# Designing a minibinder against a SnoaL-like protein

The target was a SnoaL-like domain-containing protein from Pseudonocardiaceae.

Target sequence: MSEHPTPAEVVTDLIRSSAVGDFAHFAGLYTEDAPVDVRLFLPSPLRIDGAQGVLASVGGRDPSNLQNVEVHDLVIHQTGPDEVVAEWEYRGYARATGRPYRVHNAIVTTVENGRITRSRDYHDTVSVITNSGGREQLLAQLADPATWAARVNQD

Starting minibinder: MTKEEVLKKAKKLKDLMEKAKTDPEARKEAKEFNQENSIAFNFGFADFNNNKDSLSSDEKEFLKSFQKSLYDFLKDESKR

This is the structural model for those sequences.
Amino acid sequence: MSEHPTPAEVVTDLIRSSAVGDFAHFAGLYTEDAPVDVRLFLPSPLRIDGAQGVLASVGGRDPSNLQNVEVHDLVIHQTGPDEVVAEWEYRGYARATGRPYRVHNAIVTTVENGRITRSRDYHDTVSVITNSGGREQLLAQLADPATWAARVNQD
Amino acid sequence: MTKEEVLKKAKKLKDLMEKAKTDPEARKEAKEFNQENSIAFNFGFADFNNNKDSLSSDEKEFLKSFQKSLYDFLKDESKR
């Protein structure tokens, strides 16, 4: 019997932890040094380093804003012995907008010894930011052509 | 938001989190300030990632210390 949860079990735990707003548990699933690339962050990709960076990035979300969050259409593909691709949708209600909340997501994760050691994240960033009340901040970021030119480059 | 504005907000939050160790009003204020500014922090950190040479070694060390403090604070909050 394995002493560690499988990659699919870890990623399922990750996805469900975020839905209930348990961001400390969510972040604890990453190793200390795990690189996390939020590839579709706007206006440019966001690099997050390890469990500390993950919690700093998501832990400021107001859990009372996103209500009745449910996981829908979860599909997990084992793409290698330590690698999974997960696809899912979060659905709920966002107080910041007064509207239903729907966000499609995909991640490509490496899980070793029950912990995430690397992730590439592809979230619906516009929906995440706007449903978090950040619409005006996003518009300001996108309105600056110099910001766009500087931030189109990849690593 | 400029580098200076992001660093100023991070310094304020770090000070509030230190006071929060003994002061419940500071704890509430730290939580609220982080919630109000979490999106701005993420935009600022993405900008730093694209412009790493714009940060001094002191600024890089401060940001590491800040993230550690925030991590500890948020973990402690999750148990309350």
């Amino acid at each position: 019997m394995s002493e560690h949860p499988t990659p699919a079990e870890v990623v399922t735990d990750l996805i469900r932890s975020s839905a209930v707003g348990d961001f400390a548990h969510f972040a604890g699933l990453y190793t200390e040094d795990a690189p996390v690339d939020v590839r579709l962050f706007l206006p440019s990709p966001l690099r997050i380093d390890g469990a500390q960076g993950v919690l700093a990035s998501v832990g400021g979300r107001d859990p009372s804003n996103l209500q009745n969050v449910e996981v829908h259409d979860l599909v997990i593909h084992q793409t290698g012995p330590d690698e999974v691709v997960a696809e899912w949708e979060y659905r709920g209600y966002a107080r910041a907008t007064g509207r239903p909340y729907r966000v499609h997501n995909a991640i490509v994760t490496t899980v070793e010894n029950g912990r995430i050691t690397r992730s590439r994240d592809y979230h619906d960033t516009v929906s995440v930011i706007t449903n978090s009340g950040g619409r005006e901040q996003l518009l300001a970021q996108l309105a600056d052509p110099a910001t766009w030119a500087a931030r189109v480059n990849q690593d | 938001m400029t580098k200076e504005e992001v660093l100023k907000k991070a310094k304020k939050l770090k000070d509030l989190m230190e006071k929060a160790k003994t002061d419940p009003e500071a704890r509430k204020e730290a939580k609220e300030f982080n919630q109000e500014n979490s999106i701005a922090f993420n935009f600022g950190f993405a900008d730093f990632n694209n412009n790493k040479d714009s940060l001094s070694s002191d600024e890089k060390e401060f940001l590491k210390s800040f993230q550690k403090s925030l991590y500890d604070f948020l973990k402690d909050e999750s148990k309350r």

All structures and binding effects described here were computed, and none was measured.

## Around the target's Q52 and G60

The first mutant combined S38G, in the binder's second helix, with K68S, in its third. S38 had rested against the target's G60, and K68 against Q52. With both replacements in place, predicted binding fell below that of the incumbent, the best design so far and at this point the starting one. G38 made no lasting contact and S68 only grazed Q52. Shortening both side chains probably gave up useful surface, and glycine also tends to loosen a helix.

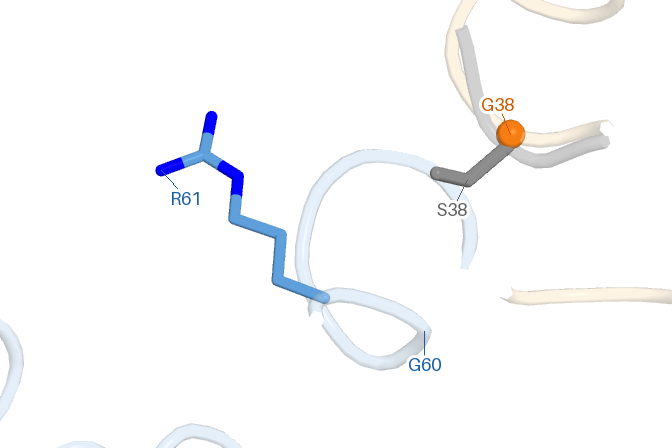
The binder's S38G near target G60 and R61, with the old side chain gray, the new one orange and target residues blue. Dashes in these pictures mark polar contacts in a single prediction; only those that persist from model to model count as bonds in the text.

The next mutant paired K68Y with Y71V. Binder K68 had touched Q52, while Y71 lay across A51, Q52 and L55 of the same target helix. Predicted affinity turned out lower. Y68 hardly reached Q52, and V71 kept Q52 but lost A51 and L55. Valine seemed too short to cover that patch, and the ring added at 68 did not compensate.

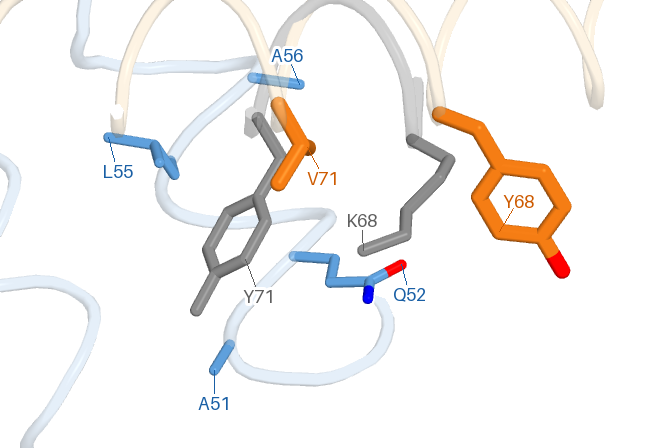
Binder replacements Y71V and K68Y beside target A51, Q52, L55 and A56.

D47E and Y71L altered the binder's salt bridge to target R151 and, again, the ring over A51, Q52 and L55. The prediction was a large regression from the incumbent. The binder could not be placed reliably, leaving no contacts to explain the loss, even though glutamate preserved the charge and leucine was hydrophobic.

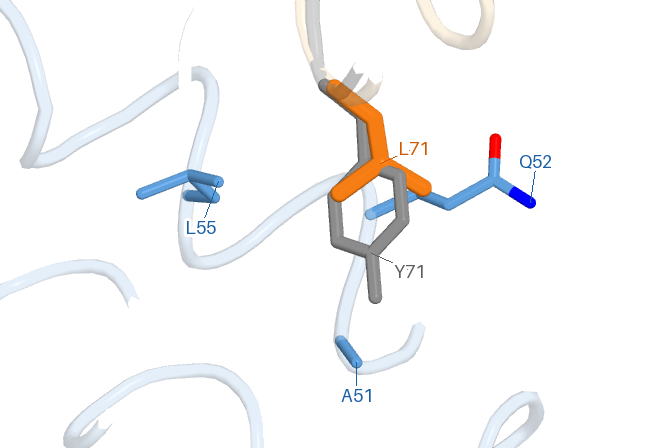
Y71L, laid onto the earlier design's pose, with target A51, Q52 and L55.

## Along the target's F41–L46 and G59–D62 stretches

N34Y and N50S sat far apart on the binder's second helix. N34 had only brushed the target's G59 and G60, whereas N50 hydrogen-bonded to S44. This mutant was expected to bind far more weakly than the incumbent. Its position on the target was uncertain, so a crowded tyrosine and a serine too short to reach S44 both remained mere possibilities.

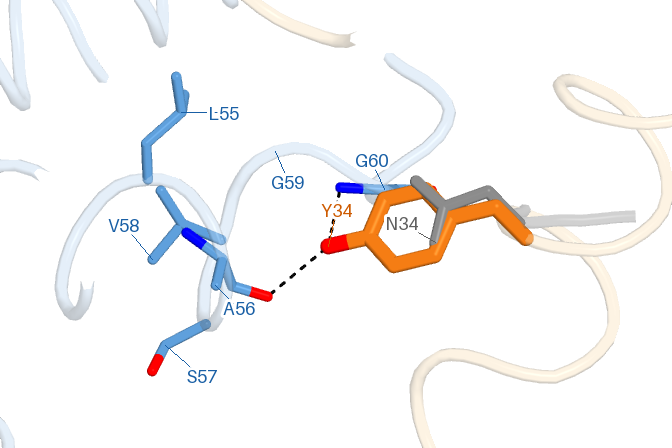
The binder's N34Y beside the target stretch from L55 to G60.

Q35N shortened a binder side chain that lay against target D62, and A46N replaced a methyl group nestled against target F41 and L46. With these in place, predicted binding fell sharply. No dependable model of the complex emerged. Asparagine may have been too large or too polar for the spot between those hydrophobic residues, but Q35N could also have contributed.

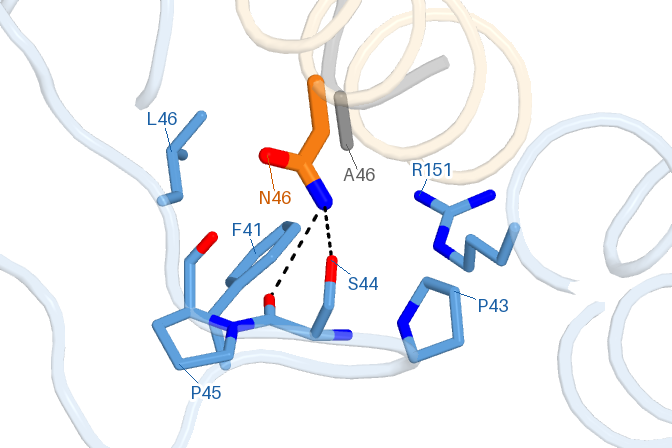
The binder's A46N with target F41, P43, S44, P45, L46 and R151.

In the third helix, Y71N and L74M changed the binder residues covering target A51, Q52 and L55, and L55 and G59, respectively. Computed affinity turned out much lower, and the binder shifted. N71 now touched G59 and hydrogen-bonded to the G60 backbone, while M74 met G60 and D62. Binder I39 traded S132 for I129 and a backbone hydrogen bond to Q137, and N49 reached target L46, but Q35 and S38 lost their partners. The original pair had probably held the helix in register over L55.

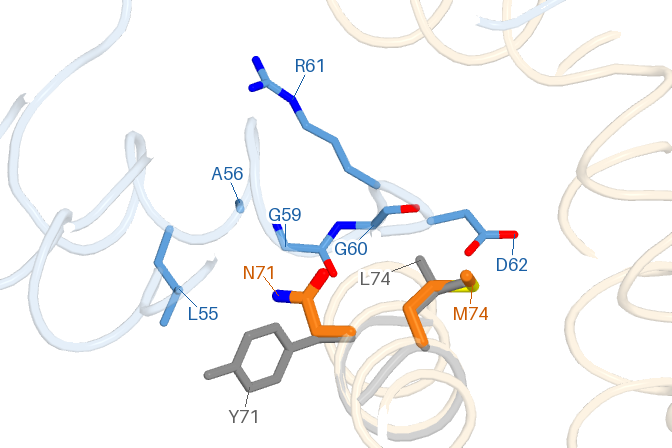
L74M and Y71N, with the old binder laid onto the new pose, near target L55, A56 and G59 to D62.

A46M came with N50S, changing the binder's methyl contact with target F41 and L46 and its hydrogen bond to S44. The model gave a large step backward and no trustworthy placement. Methionine suited the hydrophobic surroundings but may have needed too much room. N50S had also been in an earlier poor mutant, so the blame could not be assigned.

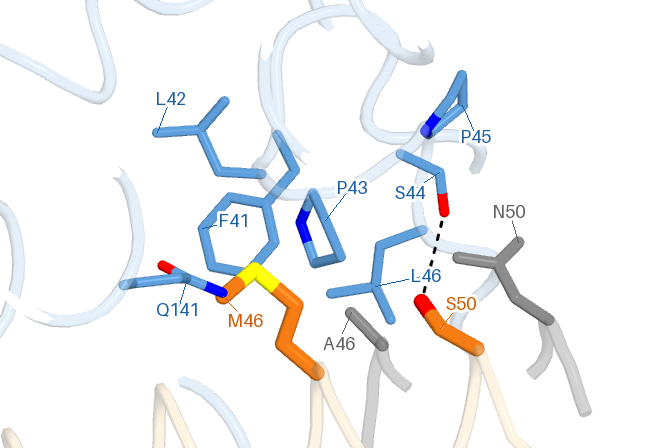
Binder replacements A46M and N50S beside target F41 to L46 and Q141.

F45L and A46L changed neighbouring binder residues, of which F45 had merely skimmed target L46 and A46 had sat against F41 and L46. Binding was expected to decrease greatly. Again the complex was too uncertain to read, though a third larger residue at 46 faring badly suggested that space there was tight.

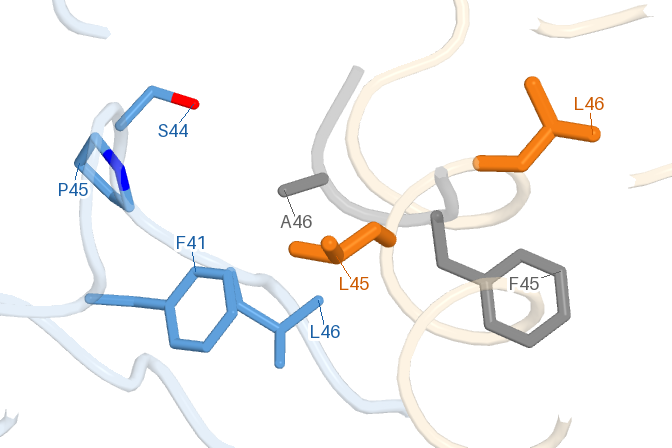
A46L and F45L, laid onto the earlier design's pose, with target F41, S44, P45 and L46.

## Between the target's F41 and the V128–Q141 region

S38Q lengthened the binder residue over target G60, and F43Y added a hydroxyl to a ring enclosed by target F41, L42, P43, I129, Q137, L138 and Q141. With both in place, predicted binding dropped steeply. Q38 kept G60 and hydrogen-bonded to the S57 backbone. Y43 hydrogen-bonded to Q141 but lost I129, Q137 and L138, and binder I39, A40 and Q67 each lost a contact too. The hydroxyl may have kept the ring from seating in its largely hydrophobic pocket, a cost the new hydrogen bonds apparently could not repay.

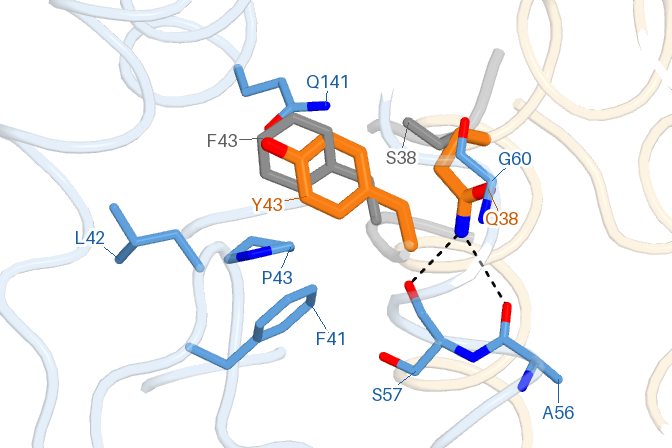
Binder replacements F43Y and S38Q with target F41, L42, P43, A56, S57, G60 and Q141.

I39W and D47I replaced a binder residue touching target S132 and Q137, and the aspartate paired with R151. Predicted affinity turned out higher, and this mutant became the incumbent. W39 spread across F41, R61, V128, I129, S132 and G134 and hydrogen-bonded to the S132 backbone. Binder E36 and A46 gained backbone hydrogen bonds to Q137 and S44, respectively. I47 only grazed S44 and Q141, so the salt bridge was dispensable in this combination. The broad indole, with its NH donor, was the likelier source of the gain, although neither replacement was tested alone.

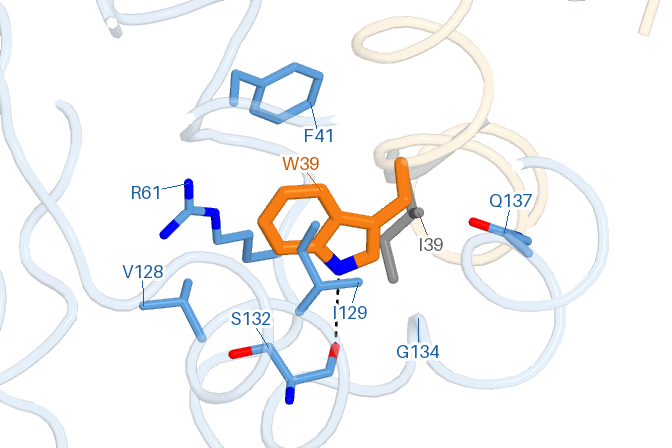
The binder's I39W among target F41, R61, V128, I129, S132, G134 and Q137.

## The target's Q52–G59 helix and S44 loop

On this new background came A46V and Y71M. Binder A46 had touched target F41 and L46 and bonded to S44 through its backbone, while Y71 covered Q52 and L55. The result was a large predicted regression. With no credible placement of the binder, contacts offered no explanation, but both positions had featured in earlier losses.

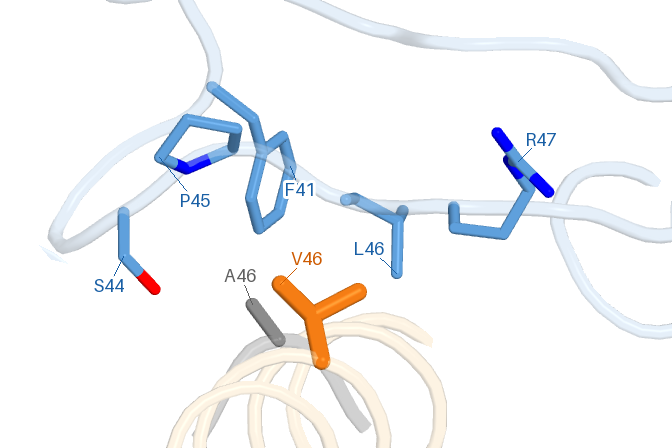
A46V, laid onto the earlier design's pose, with target F41 and S44 to R47.

L70K and L74E put charges in place of the binder leucines lying on target A56, and on L55 and G59. Binding was expected to be far weaker than the incumbent's. The new residues kept those partners and added hydrogen bonds, K70 to the A56 backbone and E74 to that of G60, while binder S38 lost G60 and N50 lost a contact with Q154. Stripping water from charged groups against a nonpolar surface probably cost more than the bonds returned.

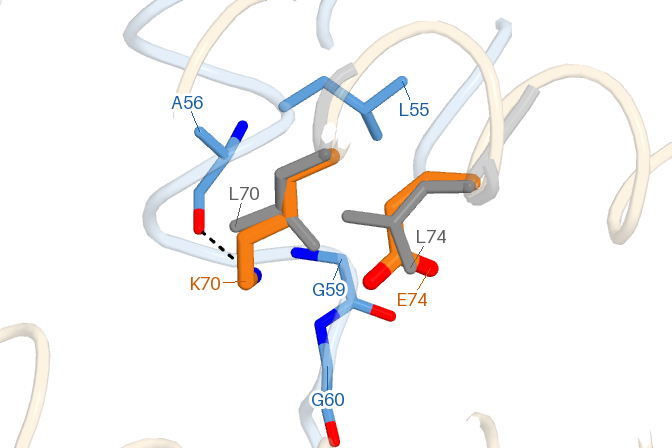
Binder replacements L74E and L70K over target L55, A56, G59 and G60.

Q67N and K68L changed binder residues that had touched target G53 and A56, and Q52, respectively. With the pair in place, predicted binding fell. N67 was left at the fringe of Q52 and A56, and L68 scarcely met Q52. Like serine and tyrosine before it, leucine failed to reproduce the lysine's contact, suggesting that long, flexible side chains suited this edge.

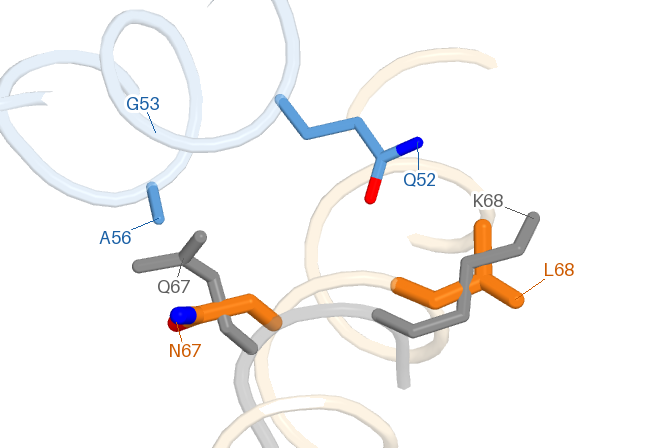
Binder replacements Q67N and K68L beside target Q52, G53 and A56.

A46V returned, this time with K64I. Binder A46 had lain against target F41, L46 and S44, whereas K64 only brushed Q52. Modelled affinity turned out much lower. V46 still touched F41 and L46 but lost the backbone hydrogen bond to S44, and I64 made no persistent contact. Binder E36 also lost its bond to Q137, and N50 its contact with Q154. Since 64 was peripheral, valine was the stronger suspect, its branched side chain perhaps propping the helix away from the target.

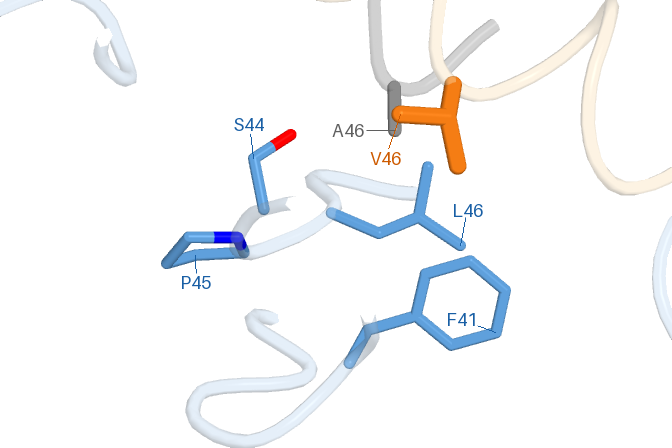
The binder's A46V with target F41, S44, P45 and L46.

## The target's S132, S57, R47 and L55

W39I restored the original isoleucine where the binder's tryptophan had spanned target F41, R61 and the V128–G134 region. Alongside it, N42Q lengthened a residue that touched F41 and L46 and hydrogen-bonded to both the side chain and backbone of S57. The prediction was a major setback. I39 reached only S132 and Q137, and Q42 kept just F41 and the bond to the S57 backbone. The backbone bonds from binder E36 and A46 vanished, as did A46's contact with target L46. This fitted an important role for tryptophan, though glutamine's poorer fit may have mattered too.

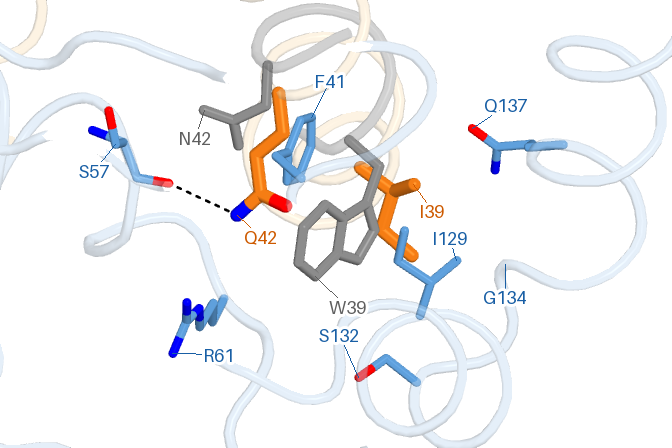
Binder replacements W39I and N42Q with target F41, S57, R61, I129, S132, G134 and Q137.

N49Q and K75L changed two marginal binder residues, N49 having skimmed target P45 and R47, and K75 target L55. Binding was expected to increase, and the mutant became the incumbent. Q49 lay against R47 and hydrogen-bonded to its backbone, while L75 settled onto L55. Binder Q67 gained a hydrogen bond to Q52, although N50 lost Q154. Extra reach at 49 and a hydrophobic partner for L55 were both plausible reasons, and their shares could not be separated.

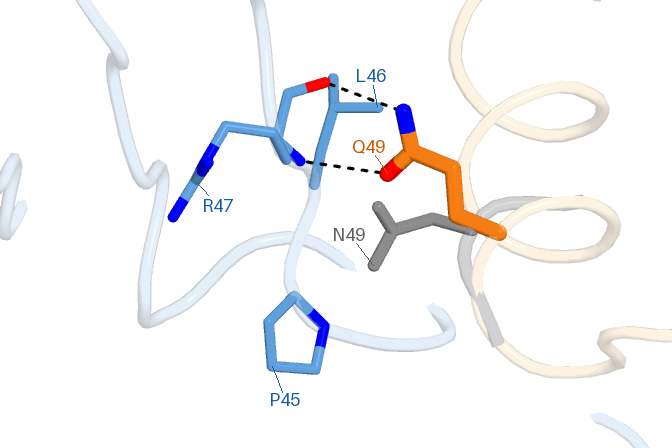
The binder's N49Q beside target P45, L46 and R47.

## What the target wants from a binder

The best design carried I39W, D47I, N49Q and K75L. It was predicted to bind far better than the starting design, with a confidently modelled interface.

Final minibinder: MTKEEVLKKAKKLKDLMEKAKTDPEARKEAKEFNQENSWAFNFGFAIFQNNKDSLSSDEKEFLKSFQKSLYDFLLDESKR

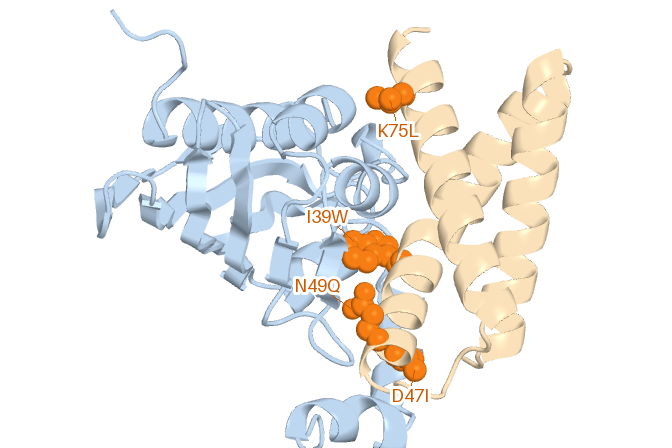
The whole final complex, with the target pale blue, the binder pale orange and side chains that differ from the start as orange spheres.

Every mutant changed two residues, so preferences at single positions remained inferences. On the binder's second helix, the predictions favored tryptophan at 39 to span target F41 and V128–G134, and phenylalanine at 43 for the pocket lined by L42, I129 and L138. They favored alanine at 46, close against target F41 and L46, and amides of the right length: N42 for target S57, Q49 for the R47 backbone and N50 for S44. Position 47 did not need a charge.

On the third helix, they favored hydrophobic cover for target L55 and A56 from L70, Y71, L74 and L75, with the long, polar Q67 and K68 beside target Q52. They argued against anything larger than alanine at 46, a hydroxyl on the ring at 43, smaller residues at 71, charges at 70 and 74, and, more generally, hydrogen bonds bought at the expense of close hydrophobic contact.